# Side-chain substitutions in a nanobody against a saposin B-type protein

The starting design is a 124-residue nanobody (VHH), modelled against a helical face of a saposin B-type domain-containing protein from Aspergillaceae. Nothing here is measured in a lab: every structure and outcome is a computed prediction.

Target: MKLTLLTMLSALSVTWAIPFTSGADNVLARRDAECDFCKDVNGRMIQEIGNFRTEEKIVSTLENICSLYKRSEQSKCDNFIEKNANELIHILVEESDPSAACTLLGSCV

Starting design: QVQLVESGGGLVQAGGSLRLSCAASGRTFSKYNMGWFRQAPGKEREFVAAIGRFGRSTYYADSVKGRFTISRDNAKNTVYLQMNSLKPEDTAVYYCAAGRKMSDSLTAEDYDYWGQGTQVTVSS

Backbone model:
Amino acid sequence: MKLTLLTMLSALSVTWAIPFTSGADNVLARRDAECDFCKDVNGRMIQEIGNFRTEEKIVSTLENICSLYKRSEQSKCDNFIEKNANELIHILVEESDPSAACTLLGSCV
Amino acid sequence: QVQLVESGGGLVQAGGSLRLSCAASGRTFSKYNMGWFRQAPGKEREFVAAIGRFGRSTYYADSVKGRFTISRDNAKNTVYLQMNSLKPEDTAVYYCAAGRKMSDSLTAEDYDYWGQGTQVTVSS
Repeated sequence: MKLTLLTMLSALSVTWAIPFTSGADNVLARRDAECDFCKDVNGRMIQEIGNFRTEEKIVSTLENICSLYKRSEQSKCDNFIEKNANELIHILVEESDPSAACTLLGSCV
Repeated sequence: QVQLVESGGGLVQAGGSLRLSCAASGRTFSKYNMGWFRQAPGKEREFVAAIGRFGRSTYYADSVKGRFTISRDNAKNTVYLQMNSLKPEDTAVYYCAAGRKMSDSLTAEDYDYWGQGTQVTVSS
């Protein structure tokens, strides 16, 4: 609420770049949401795996990771894991950054 | 929302083999880690074996390692327990169980759904 409150009004009016791409915005917003969810899952995976980055540990963590989500999100997690588990096992042996892992999966650009 | 039905139990001589099956009904079988537990008369239910939802992680009680093999077929919604070199100590009611979690303690608390059990009797 500072000095920038009045200037934010003019900066806000320059957000026309978003309105001109309404159809493309829906596609990009869906891709952004997929990327964000991928990073959330991989962040939880990396936390649960800790320093013990064997395929055995990664597999067991993948088998349990969706139990960490509330019930309303568990189907979304189950679908993500069913699609990506095999590739994630190999990626997470070496990768410690959720964003990099999700780029390798194709969920992020 | 998973119903589990065990089959394949019976009477067998020591040294023999049995294969237990657990048929799951429900559209979400592939979401569950699966386990086998057993309970002999007068004893608490004990862990026997577990398999992760992908069929790649398996766990066994020390008393059954090398003799029992757990497997699953997600296309058939079925979990199996192959029991070889059976001993009289293996006599129990065997229960199939399904859960979302599989802790390192491998306890009954990790499982939400249970079958009715199938009797296995190993005669000496």

Numbering is sequential along each chain and follows no antibody scheme.

The binder's CDR2 loop supplies much of the interface. Its F54 rests against target L62, E63, I81 and A85, while its R53 lies along target E63 and forms salt bridges with D78 and E82. Binder S57 hydrogen-bonds to target E63, and binder R56 reaches target V59 and N86.

In CDR1, S30 hydrogen-bonds to target E82, and N33 to target N64 and the E63 backbone. Binder K31 and CDR3's R100 both pair with target D78, and the backbone of binder M102 hydrogen-bonds to target N64.

Each round is compared with the reference, the best design so far.

## Round 1: R53H/R100K

With R53H in CDR2 and R100K in CDR3, predicted affinity decreases. Both arginines form salt bridges with target D78, and R53 also with E82. Histidine is shorter and mostly neutral, while lysine offers fewer hydrogen bonds. Either could weaken the pairing, but the variant has no reliable pose to inspect. The starting design remains the reference.

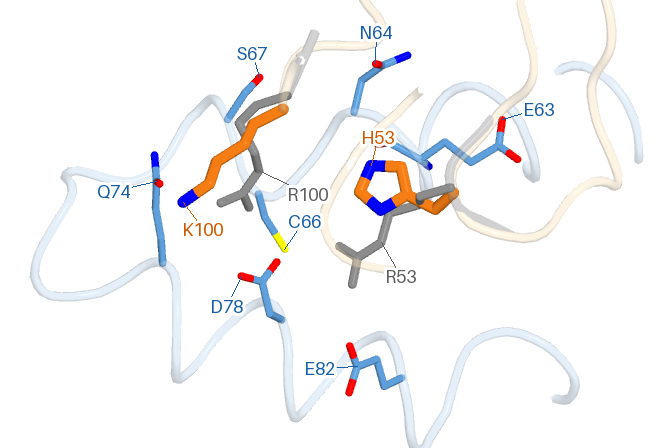
R53H/R100K laid onto the reference pose near target E63, D78 and E82, with old side chains gray, new ones orange and target residues blue. Throughout, dashed lines are the polar contacts of just the one model drawn; the description keeps to bonds found in a majority of the models.

## Round 2: F54M/Y59W

The CDR2 pair F54M/Y59W leaves predicted affinity essentially unchanged. Methionine keeps the ring's contacts with target E63 and A85, loses L62 and I81, and gains a backbone hydrogen bond to E63. Binder position 59 stays peripheral, grazing target S60 as tyrosine and E63 as tryptophan. Gains and losses may cancel, and neither substitution is kept.

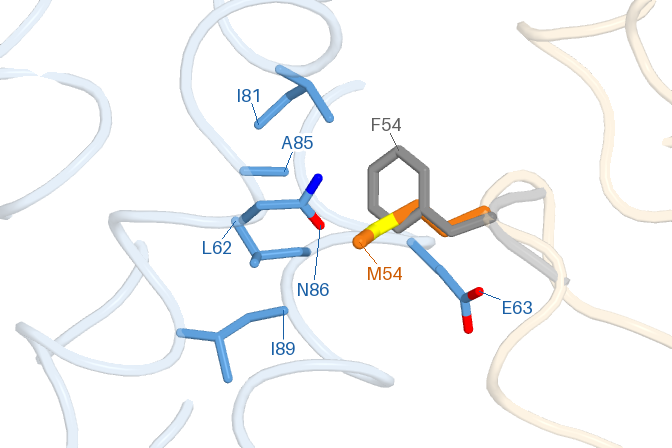
F54M beside target L62, E63, I81 and A85.

## Round 3: R53F

R53F increases predicted affinity greatly. The salt bridges to target D78 and E82 disappear, but phenylalanine packs against L62 as well as E63, and its backbone hydrogen-bonds to E63. Nearby, binder F54 gains contact with target V59, while binder N33 loses its bond to target N64.

Exposed salt bridges often contribute little because water already stabilizes both charges, so covering a leucine with a nonpolar ring may be the better trade. This design becomes the reference.

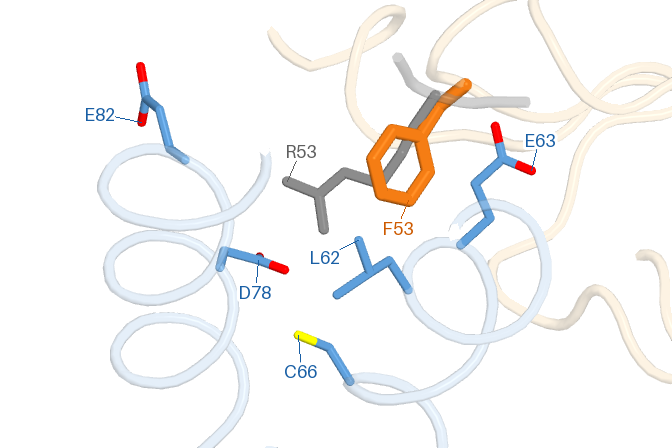
R53F with target L62, E63, D78 and E82.

## Round 4: F53R/M102I

Predicted affinity decreases with F53R/M102I. Arginine recovers its salt bridges but gives up target L62, and binder F54 loses target V59. In CDR3, isoleucine preserves the backbone bond to target N64 and adds packing against E63. Given round 3, the reversal at 53 is the likely cause, and the pair is dropped.

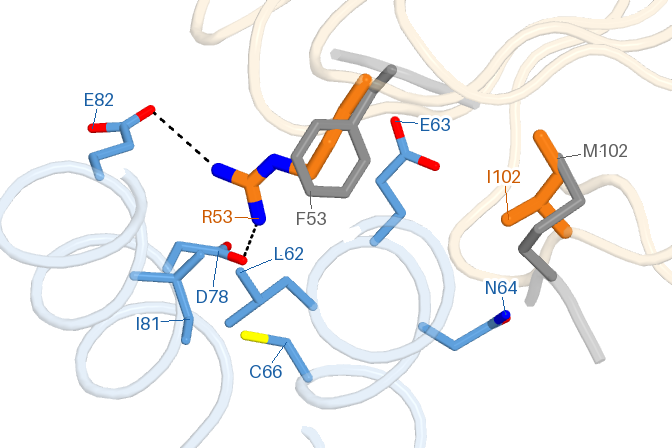
F53R/M102I among target L62, E63, N64, D78 and E82.

## Round 5: S57R/D104E

S57R/D104E brings a large decrease in predicted affinity, and the binder cannot be placed with confidence. In the reference, S57 hydrogen-bonds to target E63, whereas CDR3's D104 makes no lasting target contact. That casts suspicion on position 57, though the pair cannot settle the matter. The reference stands.

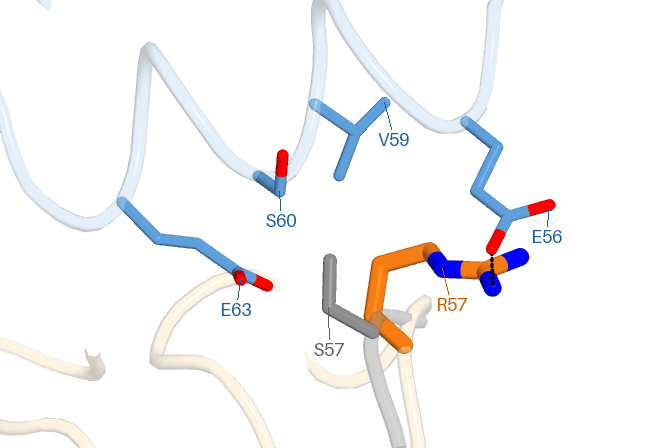
S57R near target E56, V59, S60 and E63.

## Round 6: S57L

With S57L, predicted affinity decreases sharply. Leucine removes the hydroxyl that bonds to target E63 and puts nonpolar bulk beside a carboxylate. Either effect could explain why no dependable pose emerges. Serine stays.

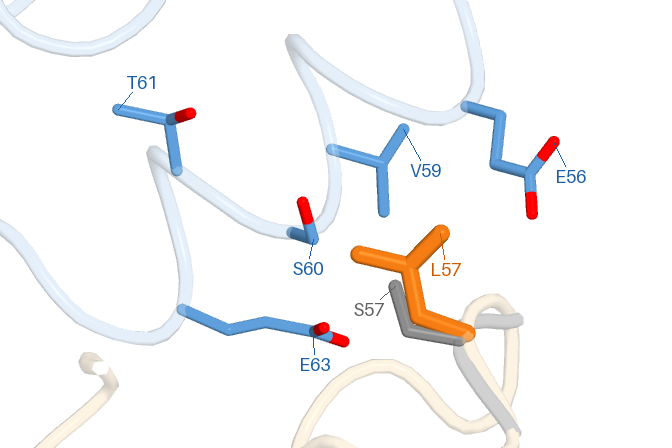
S57L overlaid on the reference pose beside target V59, S60 and E63.

## Round 7: S57R

S57R alone also decreases predicted affinity greatly, so it suffices to explain round 5. Arginine might seem a natural partner for target E63, yet the pose becomes uncertain. Serine's short hydrogen bond apparently suits this spot better than a long, positive side chain does, and the substitution is discarded.

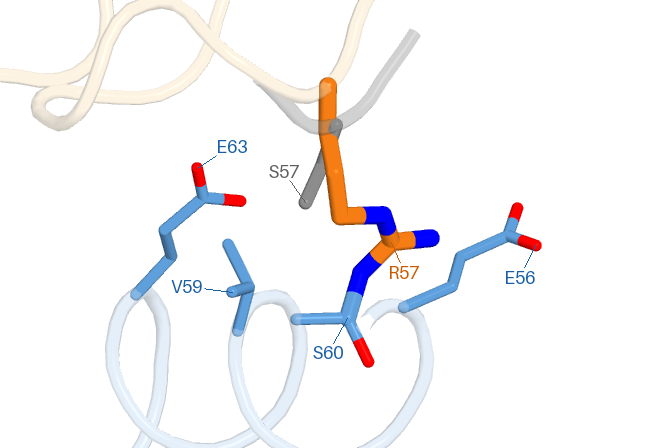
The single substitution S57R with target E56, V59, S60 and E63.

## Round 8: G52P

A large decrease in predicted affinity follows G52P. This CDR2 glycine only brushes target E63, so direct contact explains little, and the variant has no trustworthy pose. Proline restricts the backbone and may distort the loop that presents binder F53 and F54. Glycine is retained.

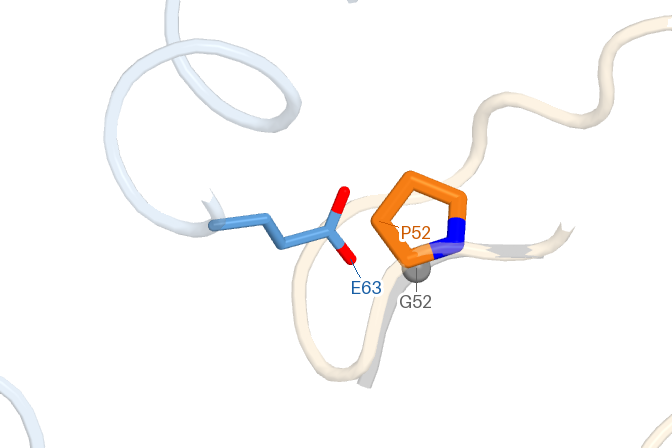
G52P laid onto the reference pose next to target E63.

## Round 9: N33Y/R56Y

N33Y/R56Y decreases predicted affinity steeply, leaving the binder's placement unresolved. In the reference, CDR1's N33 hydrogen-bonds to the target E63 backbone, and CDR2's R56 pairs with target E55 while lying against V59. Tyrosine may be too bulky at the first site and lacks the charge for the second. The effects cannot be separated, and neither change is kept.

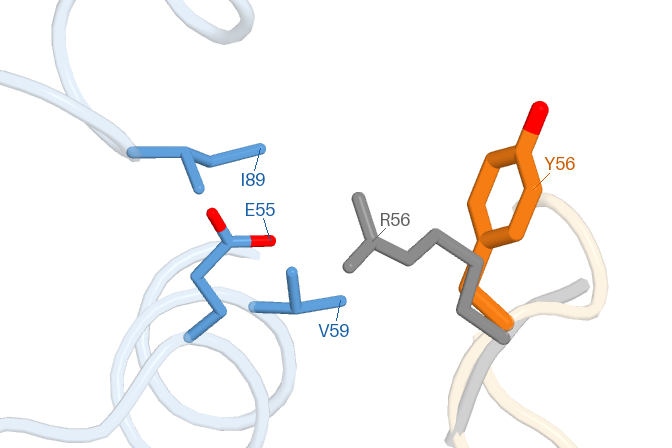
R56Y superimposed on the reference pose near target E55, V59 and I89.

## Round 10: K101L

Predicted affinity decreases greatly with K101L in CDR3. The lysine makes only glancing contact with target N64 and S67, and the leucine variant yields no reliable pose. The contacts do not explain so large an effect. Lysine remains.

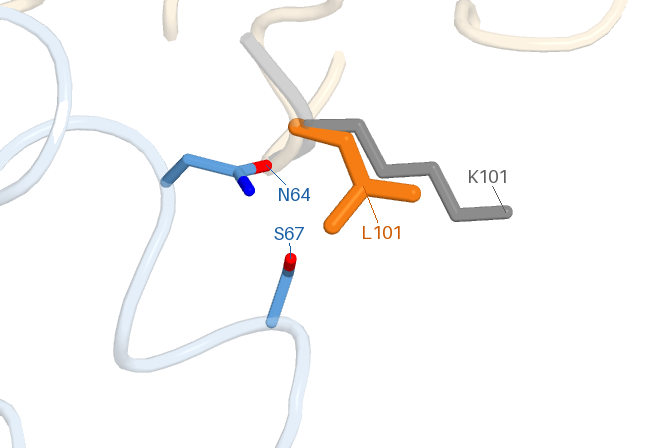
K101L overlaid on the reference pose by target N64 and S67.

## Round 11: F53V

F53V produces a large decrease in predicted affinity, with no convincing pose. Valine is nonpolar, but short and branched, and probably cannot cover target L62 and E63 as the ring does. Hydrophobicity alone seems insufficient, and the reference is unchanged.

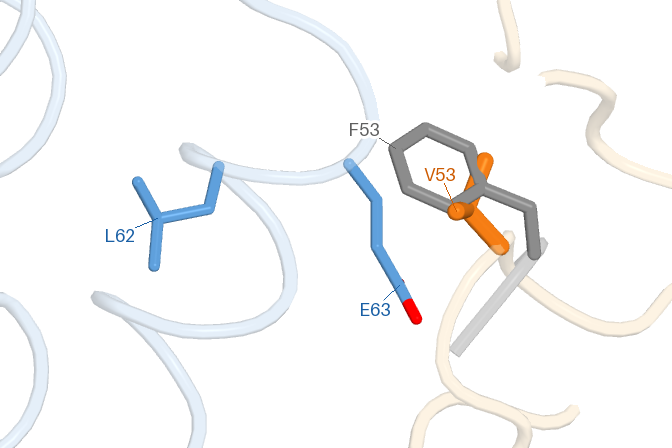
F53V beside target L62 and E63.

## Round 12: F53Y

With F53Y, predicted affinity again decreases sharply, and the pose is uncertain. Tyrosine adds only a hydroxyl to the ring that lies against target L62 and E63. That group may lack room or a hydrogen-bond partner. Together with valine, this suggests a site sensitive to both shape and polarity. Phenylalanine stays.

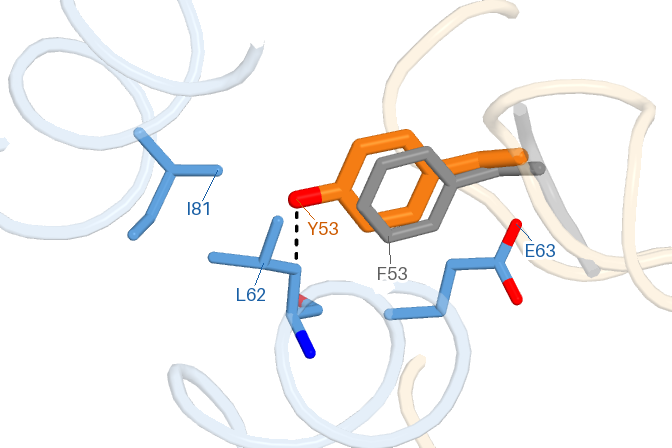
F53Y with target L62, E63 and I81.

## Round 13: S57H/D104W

S57H/D104W greatly decreases predicted affinity and is set aside. No dependable complex emerges. Histidine puts a ring where serine bonds to target E63, while binder D104 has no steady contact to lose. Crowding at 57 would fit the leucine and arginine results, although tryptophan may contribute.

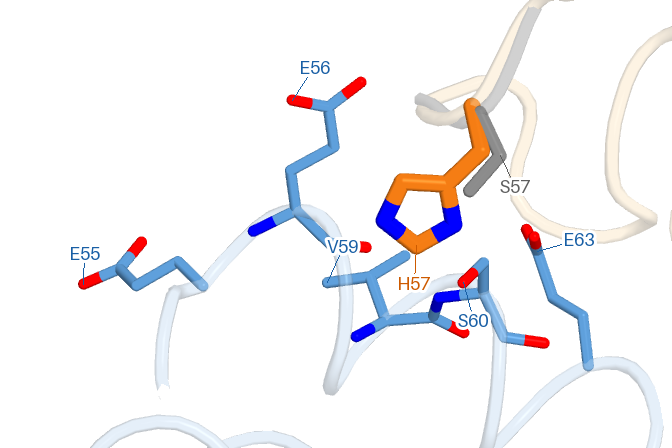
S57H laid onto the reference pose near target E56, V59, S60 and E63.

## Round 14: G52D/D104G

For G52D/D104G, predicted affinity decreases steeply, and the binder has no settled placement. Aspartate adds bulk and negative charge where glycine skims target E63. Like proline, it may also disfavor a backbone shape that glycine allows. The share due to position 104 is unknown, and the reference holds.

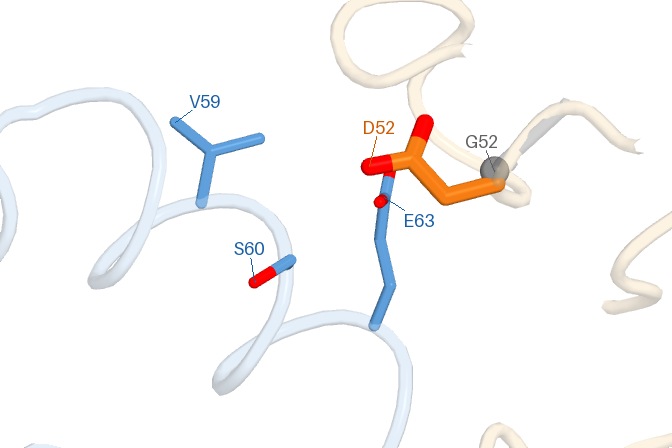
G52D superimposed on the reference pose beside target V59, S60 and E63.

## Round 15: F54Y/M102V

Predicted affinity increases with F54Y/M102V. Tyrosine keeps the packing against target V59, E63 and A85 and the backbone bond to E63. It trades L62 and I81 for I89 and adds a hydrogen bond to N86. Valine retains the backbone bond to target N64. Elsewhere, binder R100 gains packing and a hydrogen bond with target Q74, and binder K101 settles against target S67.

A polar partner may explain why tyrosine is accommodated at 54 but not at 53, though neither substitution can be credited alone. Both enter the new reference.

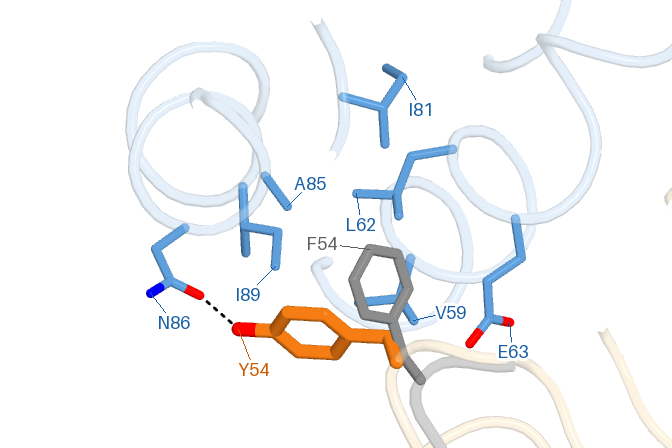
F54Y among target V59, E63, A85, N86 and I89.

## Round 16: R56Y/S57P

R56Y/S57P causes a large decrease in predicted affinity, without a reliable pose. It removes both the charge that pairs with target E55 and the hydroxyl that bonds to E63, and proline may also bend CDR2. Any of these could matter, and the pair is dropped.

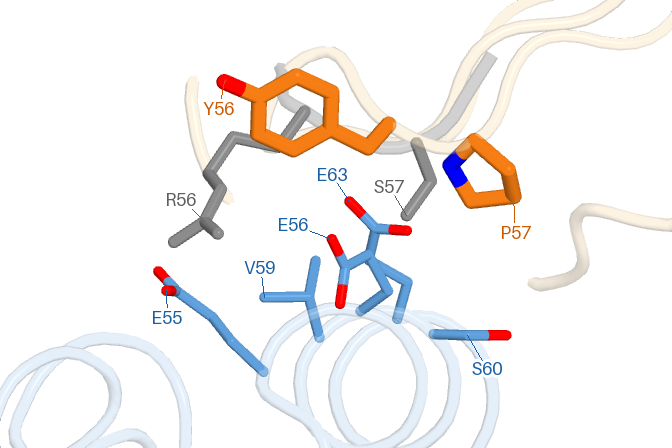
R56Y/S57P near target E55, V59 and E63.

## Round 17: V102F/D104E

With V102F/D104E, predicted affinity increases. Phenylalanine keeps the backbone bond to target N64 and adds packing across S60, E63 and N64. Binder R100 and K101 lose their packing against target Q74 and S67, respectively, and position 104 still makes no steady contact. The ring's broader coverage of the helix is a plausible cause, but it is not tested alone. Both substitutions are carried forward.

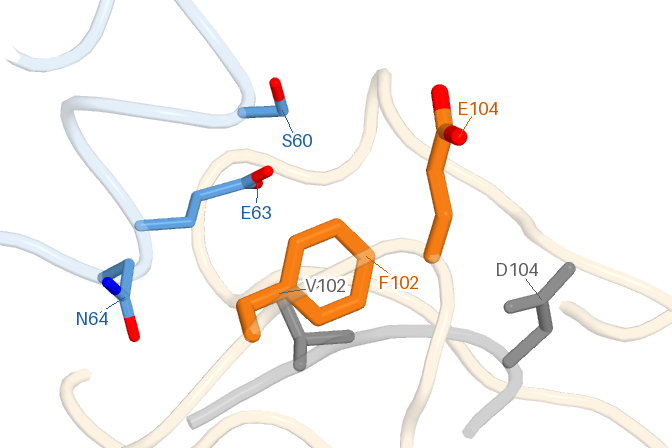
V102F/D104E with target S60, E63 and N64.

## The resulting design: R53F/F54Y/M102F/D104E

The round 17 design is the best overall, with a confidently modelled interface and predicted affinity far above the start.

Final sequence: QVQLVESGGGLVQAGGSLRLSCAASGRTFSKYNMGWFRQAPGKEREFVAAIGFYGRSTYYADSVKGRFTISRDNAKNTVYLQMNSLKPEDTAVYYCAAGRKFSESLTAEDYDYWGQGTQVTVSS

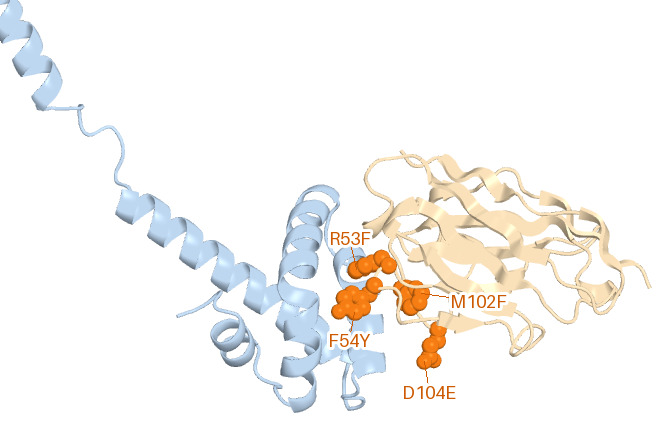
The whole final complex, with the target pale blue, the binder pale orange and side chains that differ from the start as orange spheres.

## What this target wants from a binder

The predictions favor aromatic packing around target E63, supported by polar contacts. The clearest preference is phenylalanine at binder position 53, which ends up against target L62, E63 and I81. Tyrosine at 54, reaching target N86, and phenylalanine at 102, lying along target S60, E63 and N64, also appear favorable, though each arrives with a second substitution.

Around these rings, the favored design keeps small, polar S57 and N33 for hydrogen bonds to target E63. It also keeps R56 and R100 for salt bridges to target E55 and D78, respectively.

The predictions argue against arginine, valine or tyrosine at binder position 53, larger side chains at 57, replacing G52, and leucine at 101. Although this target face is acidic, they favor a close fit over simply adding positive charge.